Researcher: The target is human Cadherin-23: SNASYEAAILENLALGTEIVRVQAYSIDNLNQITYRFNAYTSTQAKALFKIDAITGVITVQGLVDREKGDFYTLTVVADDGGPKVDSTVKVYITVLDENDNSPRF

The starting antibody Fv, numbered sequentially along each chain, is: VH: QVQLQQWGAGLLKPSETLSLTCAVYGGSFSNVFLSWIRQPPGKGLEWIGEILDLRYINYNPSLKSRVTMSVDTSKNQFSLKVSSVTAADTAVYFCARRELGEGESEVWGKGTTVTVSS VL: QSVLTQPPSASGTPGQRVSISCSGSSSNIGSTVVWWYQQLPGTAPKLLIFFNDNRPSGVPDRFSGSKSGTSASLAISGLRSEDEADYYCAARDSRDGSNVFGTGTKVTVL

Here is the predicted structure of the unmutated complex.
Amino acid sequence: SNASYEAAILENLALGTEIVRVQAYSIDNLNQITYRFNAYTSTQAKALFKIDAITGVITVQGLVDREKGDFYTLTVVADDGGPKVDSTVKVYITVLDENDNSPRF
Amino acid sequence: QVQLQQWGAGLLKPSETLSLTCAVYGGSFSNVFLSWIRQPPGKGLEWIGEILDLRYINYNPSLKSRVTMSVDTSKNQFSLKVSSVTAADTAVYFCARRELGEGESEVWGKGTTVTVSS
Amino acid sequence: QSVLTQPPSASGTPGQRVSISCSGSSSNIGSTVVWWYQQLPGTAPKLLIFFNDNRPSGVPDRFSGSKSGTSASLAISGLRSEDEADYYCAARDSRDGSNVFGTGTKVTVL
Repeated sequence: SNASYEAAILENLALGTEIVRVQAYSIDNLNQITYRFNAYTSTQAKALFKIDAITGVITVQGLVDREKGDFYTLTVVADDGGPKVDSTVKVYITVLDENDNSPRF
Repeated sequence: QVQLQQWGAGLLKPSETLSLTCAVYGGSFSNVFLSWIRQPPGKGLEWIGEILDLRYINYNPSLKSRVTMSVDTSKNQFSLKVSSVTAADTAVYFCARRELGEGESEVWGKGTTVTVSS
Repeated sequence: QSVLTQPPSASGTPGQRVSISCSGSSSNIGSTVVWWYQQLPGTAPKLLIFFNDNRPSGVPDRFSGSKSGTSASLAISGLRSEDEADYYCAARDSRDGSNVFGTGTKVTVL
């Protein structure tokens, strides 16, 4: 696992769209990691994004509107069921304007 | 390890179009910001613009009317054009690539010195 | 058009701590994360700090970043002669999505 992840998404993404996948692995056992947001993740961010407890995939679950917020920090806990401290990582999400800035060939 | 190589004409006359190219070795164009930044002699860094995933582009508002960035995925290259150059466009121009997702992967080209003669 | 303001210079002797401020606004530093870059003479900038206070692999822990309100700070502890360089902060402006660099600080080791 890494200390941080970054994603950039366009506003108005369809619900269920995958944003980024957080991956961690257990030193003792590679097959029992669960993922969740912790209390440092804002209520607004939890309303917009969810994380799959098994896969670590973060998806959109609310309407992303750049005028209501253009940057979010998610704090993800990776819990391997082991005896000690769970690891955490931050996920930084930038919301970009979807209008008329397509690249050219 | 991702590497960037950049090239282009280094001496221009006023009103010409500056054209620079940056090749990406060891990395893809998916889920990355591709950027151009310039630095006039003895001055600070100025962001010119960026492309994300071939679907998003944004330019410095003060340069937007004269700047075009583009991508050639078949060659793993991205390019900058600045039209109607003046002496104020004299600078070292850098390309840069920053991966989204895991980690802290950001690499810069070595720079191309561009001089606009008077 | 917006710019992040840094002092033009800072100096110290070897072993001292030098801090570089970066002043912005609620639309940039206040709403997003801050990057710092080191530019050694005659070279391209190199990422030094990302996401306010994280160091890339290979950057010594004597470099640290912080952010409070609309300002950010880079600190260099245990100053060494190889730290003589220009330092730039950077952030995204939330109003138009553009990236902005600070005005730059030349660090001199006396």

Modeller: Every structure and every change in binding here is a prediction, not a measurement.

Researcher: In the heavy chain's CDR-H2, H:L54 only grazes target P103. What would you expect H:L54F to do to binding?

Modeller: Probably nothing. The ring rests against target F105, and H:N58 gains a hydrogen bond to target N101, but these contacts bring no predicted advantage. The starting design remains the parent sequence.

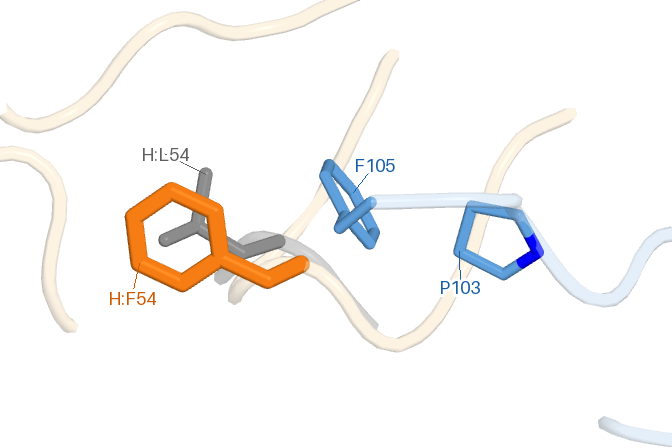
H:L54F beside target P103 and F105, with the old side chain gray, the new one orange and target residues blue. These views use one predicted model apiece and draw its polar contacts as dashes; a bond that most other predictions lack is treated as absent in the text.

Researcher: H:E104 in CDR-H3 has no steady contact with the target. Could H:E104I weaken the interaction?

Modeller: Unlikely; it is predicted to strengthen it slightly, and it is carried forward. Isoleucine only brushes target E6, so the benefit may come from removing a negative charge near that glutamate.

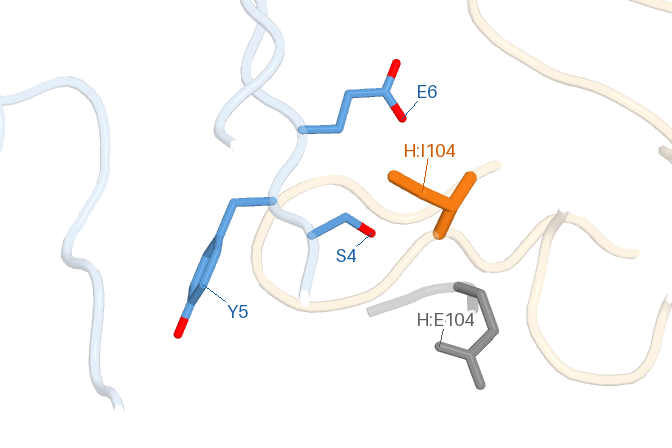
H:E104I with target S4, Y5 and E6.

Researcher: H:L52 in CDR-H2 lies against target A8. Does the H:L52F variant bind less or more avidly than the parent sequence?

Modeller: More avidly, by prediction, so it becomes the parent sequence. Phenylalanine keeps A8 and also reaches target L96, while H:L100 picks up target A7. The larger ring probably covers this nonpolar strand surface more fully.

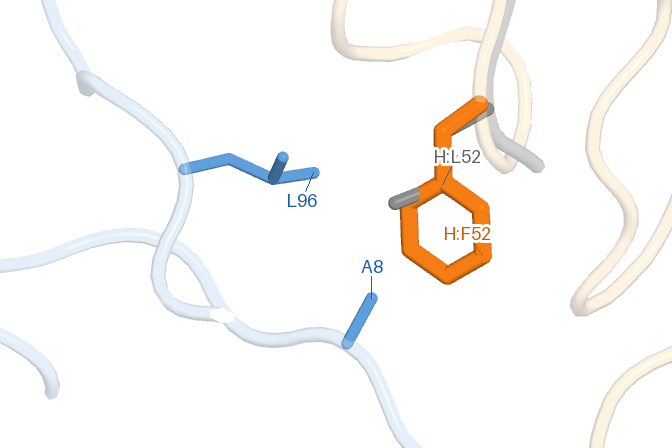
H:L52F with target A8 and L96.

Researcher: H:F52 now touches target A8 and L96, and H:E102 in CDR-H3 touches target Y5. What should H:F52Y/H:E102Y do?

Modeller: Predicted binding hardly moves, and neither mutation is kept. H:Y52 retains the packing and hydrogen-bonds to the A8 backbone, while H:Y102 touches target A3 as well as Y5. The new bond may only repay the cost of taking a hydroxyl out of water.

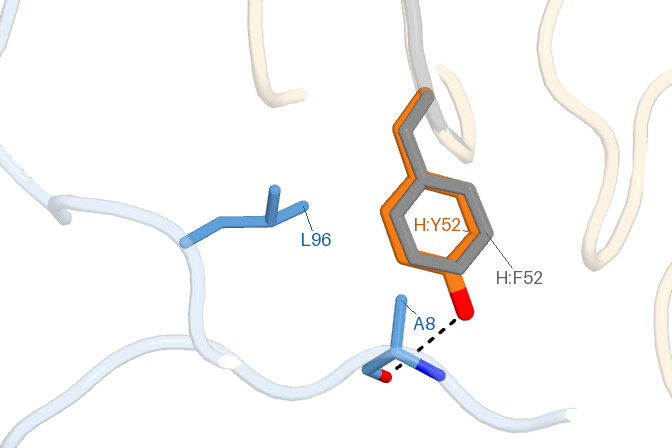
H:F52Y with target A8 and L96.

Researcher: H:I57 in CDR-H2 sits against target N101 and S102. Could H:I57R weaken binding?

Modeller: Unlikely; it is expected to stay similar, so the parent sequence stands. The H:R57 backbone bonds to N101, and H:R55 forms a salt bridge with target E98. However, H:V71 loses its backbone bond to target R104, and H:K64 comes close to that like charge. Gains and losses may cancel.

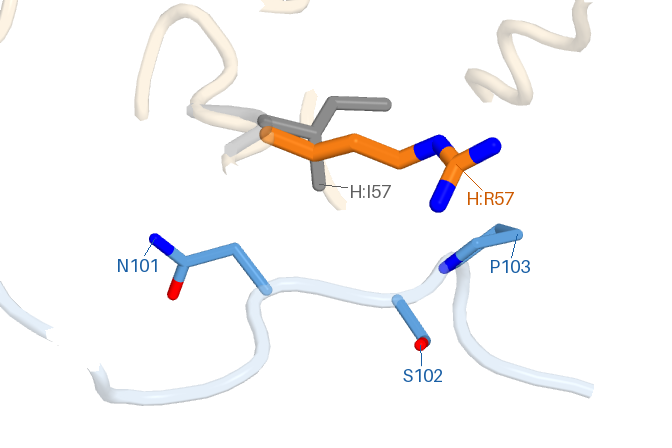
H:I57R with target N101, S102 and P103.

Researcher: In the light chain's CDR-L2, L:F51 contacts target S4, E6 and Y92. Does L:F51N bind less or more avidly?

Modeller: About equally in the prediction, and it is not adopted. Asparagine keeps Y92, gives up E6 and hydrogen-bonds to S4. A polar contact seems able to replace some of the ring's packing.

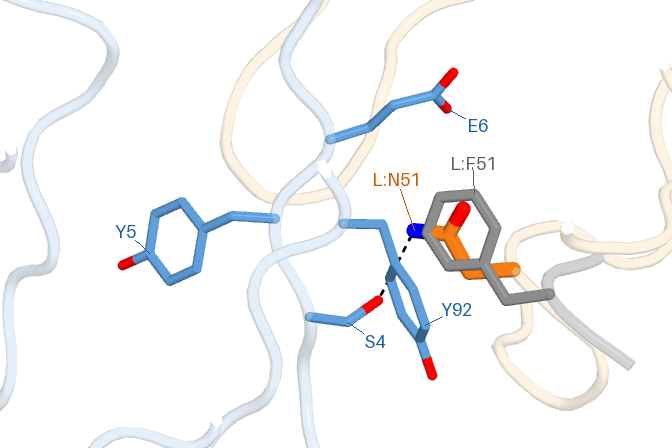
L:F51N with target S4, Y5, E6 and Y92.

Researcher: In the current parent sequence, H:L54 leans on target F105. What do you expect from H:L54I?

Modeller: Probably no change in affinity, so leucine stays. Isoleucine meets the same F105. With phenylalanine also neutral here, the position appears indifferent to the exact shape of its hydrophobic side chain.

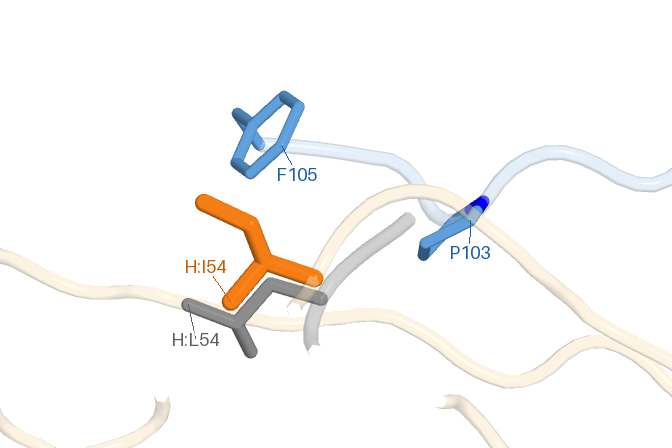
H:L54I with target P103 and F105.

Researcher: H:G101 in CDR-H3 makes a backbone-to-backbone hydrogen bond with target E6. Could H:G101H weaken the interaction?

Modeller: Yes, weaker binding is predicted, and glycine is retained. Histidine preserves the E6 bond and reaches target V20, but H:G103 loses its backbone bond to target S4. A side chain here probably disturbs the way the loop lies along the target strand.

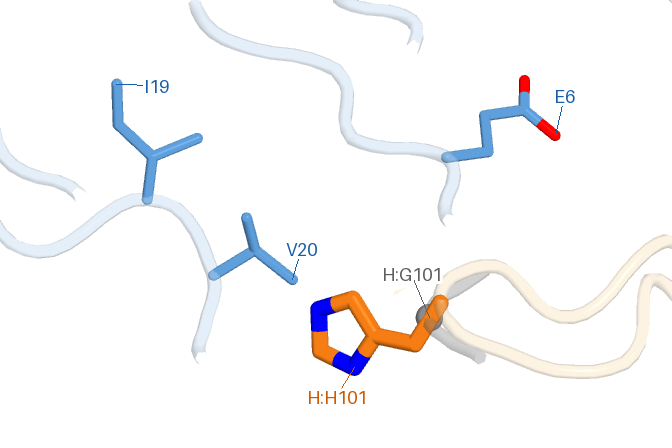
H:G101H with target E6, I19 and V20.

Researcher: H:N58 in CDR-H2 makes no lasting target contact. Is H:N58K a less or more avid binder than the parent sequence?

Modeller: It is modelled as about equally avid and is left out. Lysine forms salt bridges with target D97 and D100 and bonds to the backbone of target E98, while contacts with target P103, R104 and F105 disappear. Those losses may offset the gain, and salt bridges exposed to water often add little.

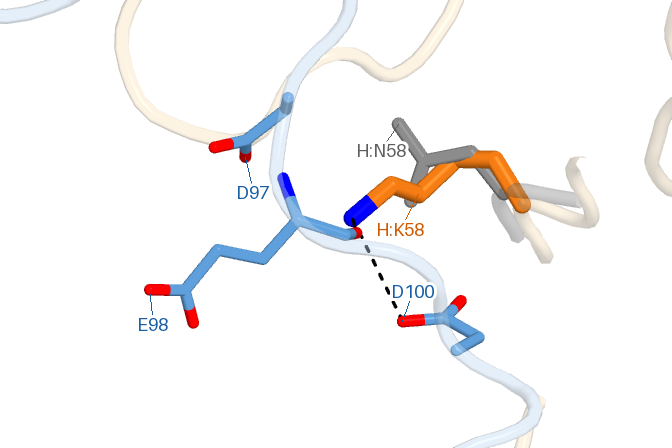
H:N58K with target D97, E98 and D100.

Researcher: H:E102 touches target Y5, and L:V33 in CDR-L1 touches target F71 and Y92. What would H:E102Y/L:V33I do to binding strength?

Modeller: Little or nothing, by prediction, so the parent sequence is unchanged. Tyrosine stays on Y5, and isoleucine keeps F71 but loses Y92. The pair seems tolerated, though neither larger side chain finds a new partner.

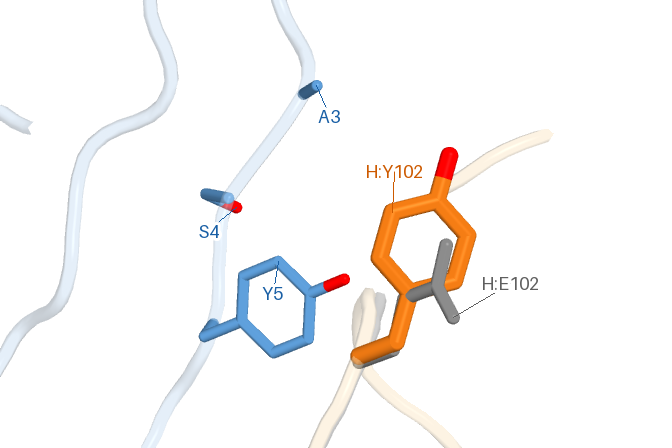
H:E102Y with target A3, S4 and Y5.

Researcher: Could H:E102Y alone, replacing that glutamate against target Y5, weaken binding?

Modeller: Unlikely; computed binding stays similar, and glutamate remains. Here the ring touches target A3 and Y5, while H:Y56 loses contact with target L10. Extra aromatic surface at this end of the strand apparently earns little.

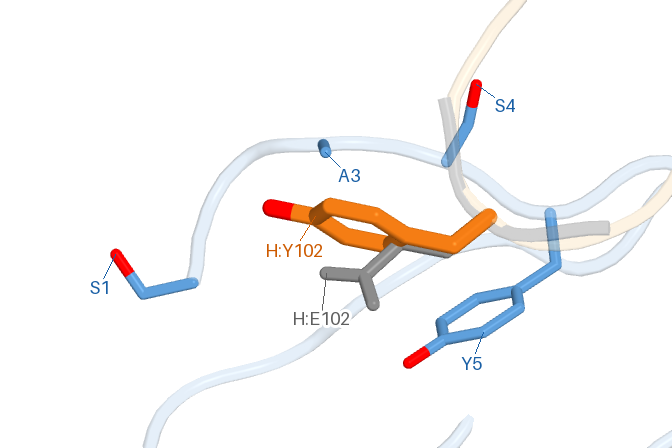
H:E102Y with target S1, A3, S4 and Y5.

Researcher: H:I57 contacts target N101 and S102, and H:G101 pairs with the backbone of target E6. Does H:I57M/H:G101S bind less or more avidly?

Modeller: Less avidly, the prediction says, and both mutations are dropped. Methionine keeps its neighbours and adds target P103, but serine loses the E6 backbone bond and only skims the strand. Neither mutation is isolated, although disturbed strand pairing would fit both this result and H:G101H.

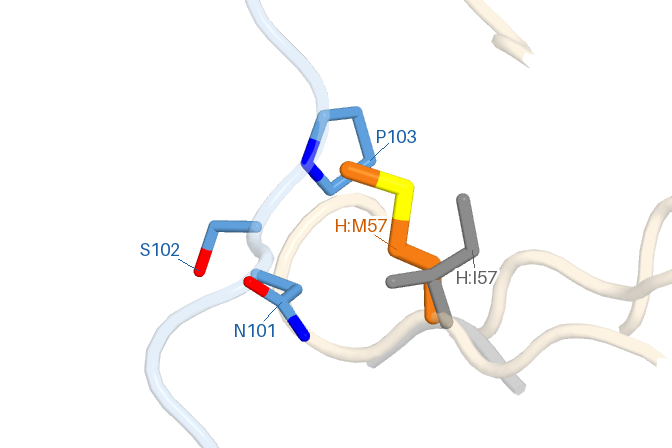
H:I57M with target N101, S102 and P103.

Researcher: What do you expect from H:E102L, which swaps the glutamate on target Y5 for a nonpolar side chain?

Modeller: Probably no effect on binding, and it is not taken up. Leucine also lies against Y5. Glutamate, tyrosine and leucine all manage that contact, which suggests that neither charge nor aromaticity matters much here.

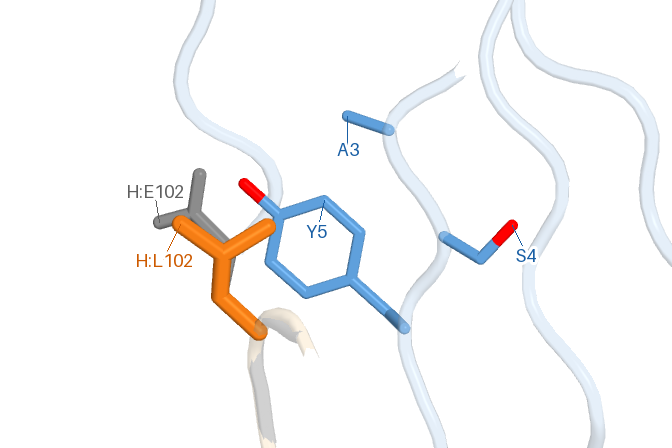
H:E102L with target A3, S4 and Y5.

Researcher: H:F52 covers target A8 and L96, and H:L100 in CDR-H3 lies over target E6, A7 and A8. Could H:F52V/H:L100Y weaken the interaction?

Modeller: Yes, it is predicted to weaken it greatly, so the parent sequence stays. No reliable bound arrangement emerges, leaving no contacts to interpret. Valine may be too short for the nonpolar patch, or tyrosine too bulky against the strand, but their effects cannot be separated.

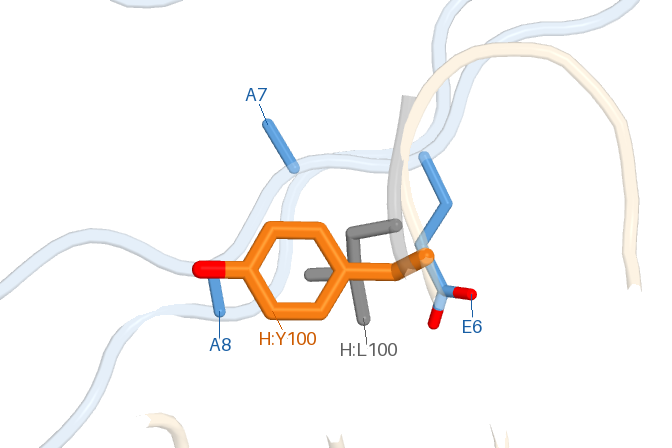
H:L100Y with target E6, A7 and A8.

Researcher: H:I57 sits on target N101 and S102, while L:T32 in CDR-L1 scarcely reaches target F71. Does H:I57R/L:T32H bind less or more avidly than the parent sequence?

Modeller: More avidly, as modelled, and both mutations are carried forward. Histidine nestles against target D70 and F71 and hydrogen-bonds to D70, as L:S94 now does too. The H:R57 backbone again bonds to N101. Because H:I57R alone is neutral in the same parent sequence, the gain probably comes from histidine, whose ring suits both an acidic and an aromatic neighbour. It could still depend on the arginine.

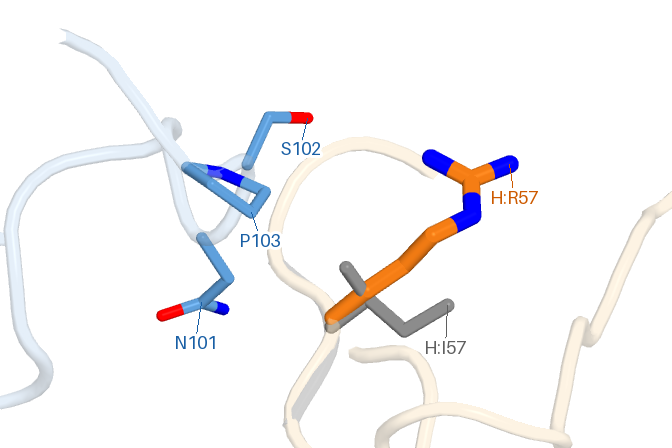
H:I57R with target N101, S102 and P103.

Researcher: H:L100 spans target E6, A7 and A8, and L:V33 meets target F71 and Y92. What should H:L100R/L:V33W do?

Modeller: Predicted binding falls sharply, and the variant is set aside. The complex is too uncertain for contacts to explain why. Arginine may bury a charge, or tryptophan may crowd the target's aromatic pair. Like H:F52V/H:L100Y, this variant replaces H:L100, which is suggestive, but neither tests that position alone.

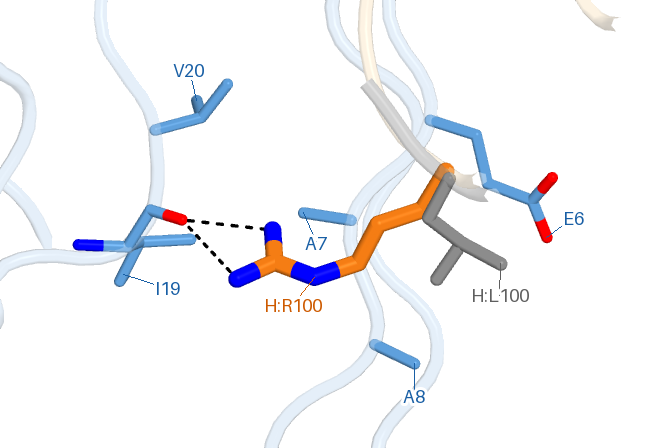
H:L100R with target E6, A7, A8, I19 and V20.

Researcher: L:F51 still rests on target S4, E6 and Y92. Could L:F51Q weaken binding?

Modeller: Unlikely; similar binding is expected, and phenylalanine stays. Glutamine hydrogen-bonds to S4 and keeps Y92, apparently making the same even trade as asparagine.

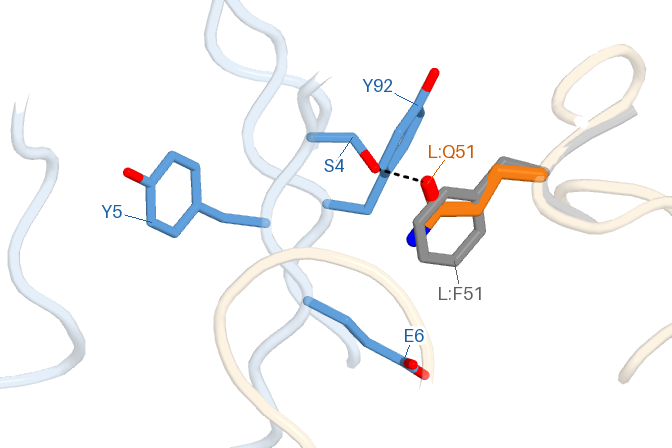
L:F51Q with target S4, Y5, E6 and Y92.

Researcher: Which design is best overall?

Modeller: The one carrying H:L52F/H:I57R/H:E104I/L:T32H. It is predicted to bind far better than the starting design, with a confidently modelled interface.

Its sequence is: VH: QVQLQQWGAGLLKPSETLSLTCAVYGGSFSNVFLSWIRQPPGKGLEWIGEIFDLRYRNYNPSLKSRVTMSVDTSKNQFSLKVSSVTAADTAVYFCARRELGEGISEVWGKGTTVTVSS VL: QSVLTQPPSASGTPGQRVSISCSGSSSNIGSHVVWWYQQLPGTAPKLLIFFNDNRPSGVPDRFSGSKSGTSASLAISGLRSEDEADYYCAARDSRDGSNVFGTGTKVTVL

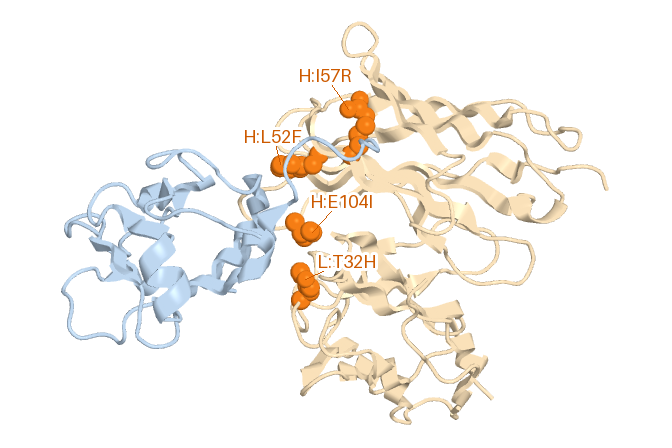
The whole final complex, with the target pale blue, the binder pale orange and side chains that differ from the start as orange spheres.

Researcher: What does this target want from a binder?

Modeller: The predictions favor a CDR-H3 whose backbone pairs with target S4 and E6 through glycines H:G103 and H:G101. Alongside, H:R98 forms a salt bridge with E6, H:L100 lies over the strand, and isoleucine does slightly better than glutamate at H:104. They also favor aromatic cover for target A8, L10 and L96, supplied by H:F33, H:F52 and H:Y56. On the light chain, the favored arrangement has a hydrogen-bonding ring, L:H32, at target D70 and F71, with compact L:V33 beside it.

There is latitude at H:54, H:102 and L:51, and new CDR-H2 contacts with the target stretch from D97 to F105 bring no predicted gain by themselves. The predictions argue against adding a side chain at H:101, and most strongly against a bulky or charged replacement for H:L100 combined with shrinking H:F52 or enlarging L:V33 to tryptophan.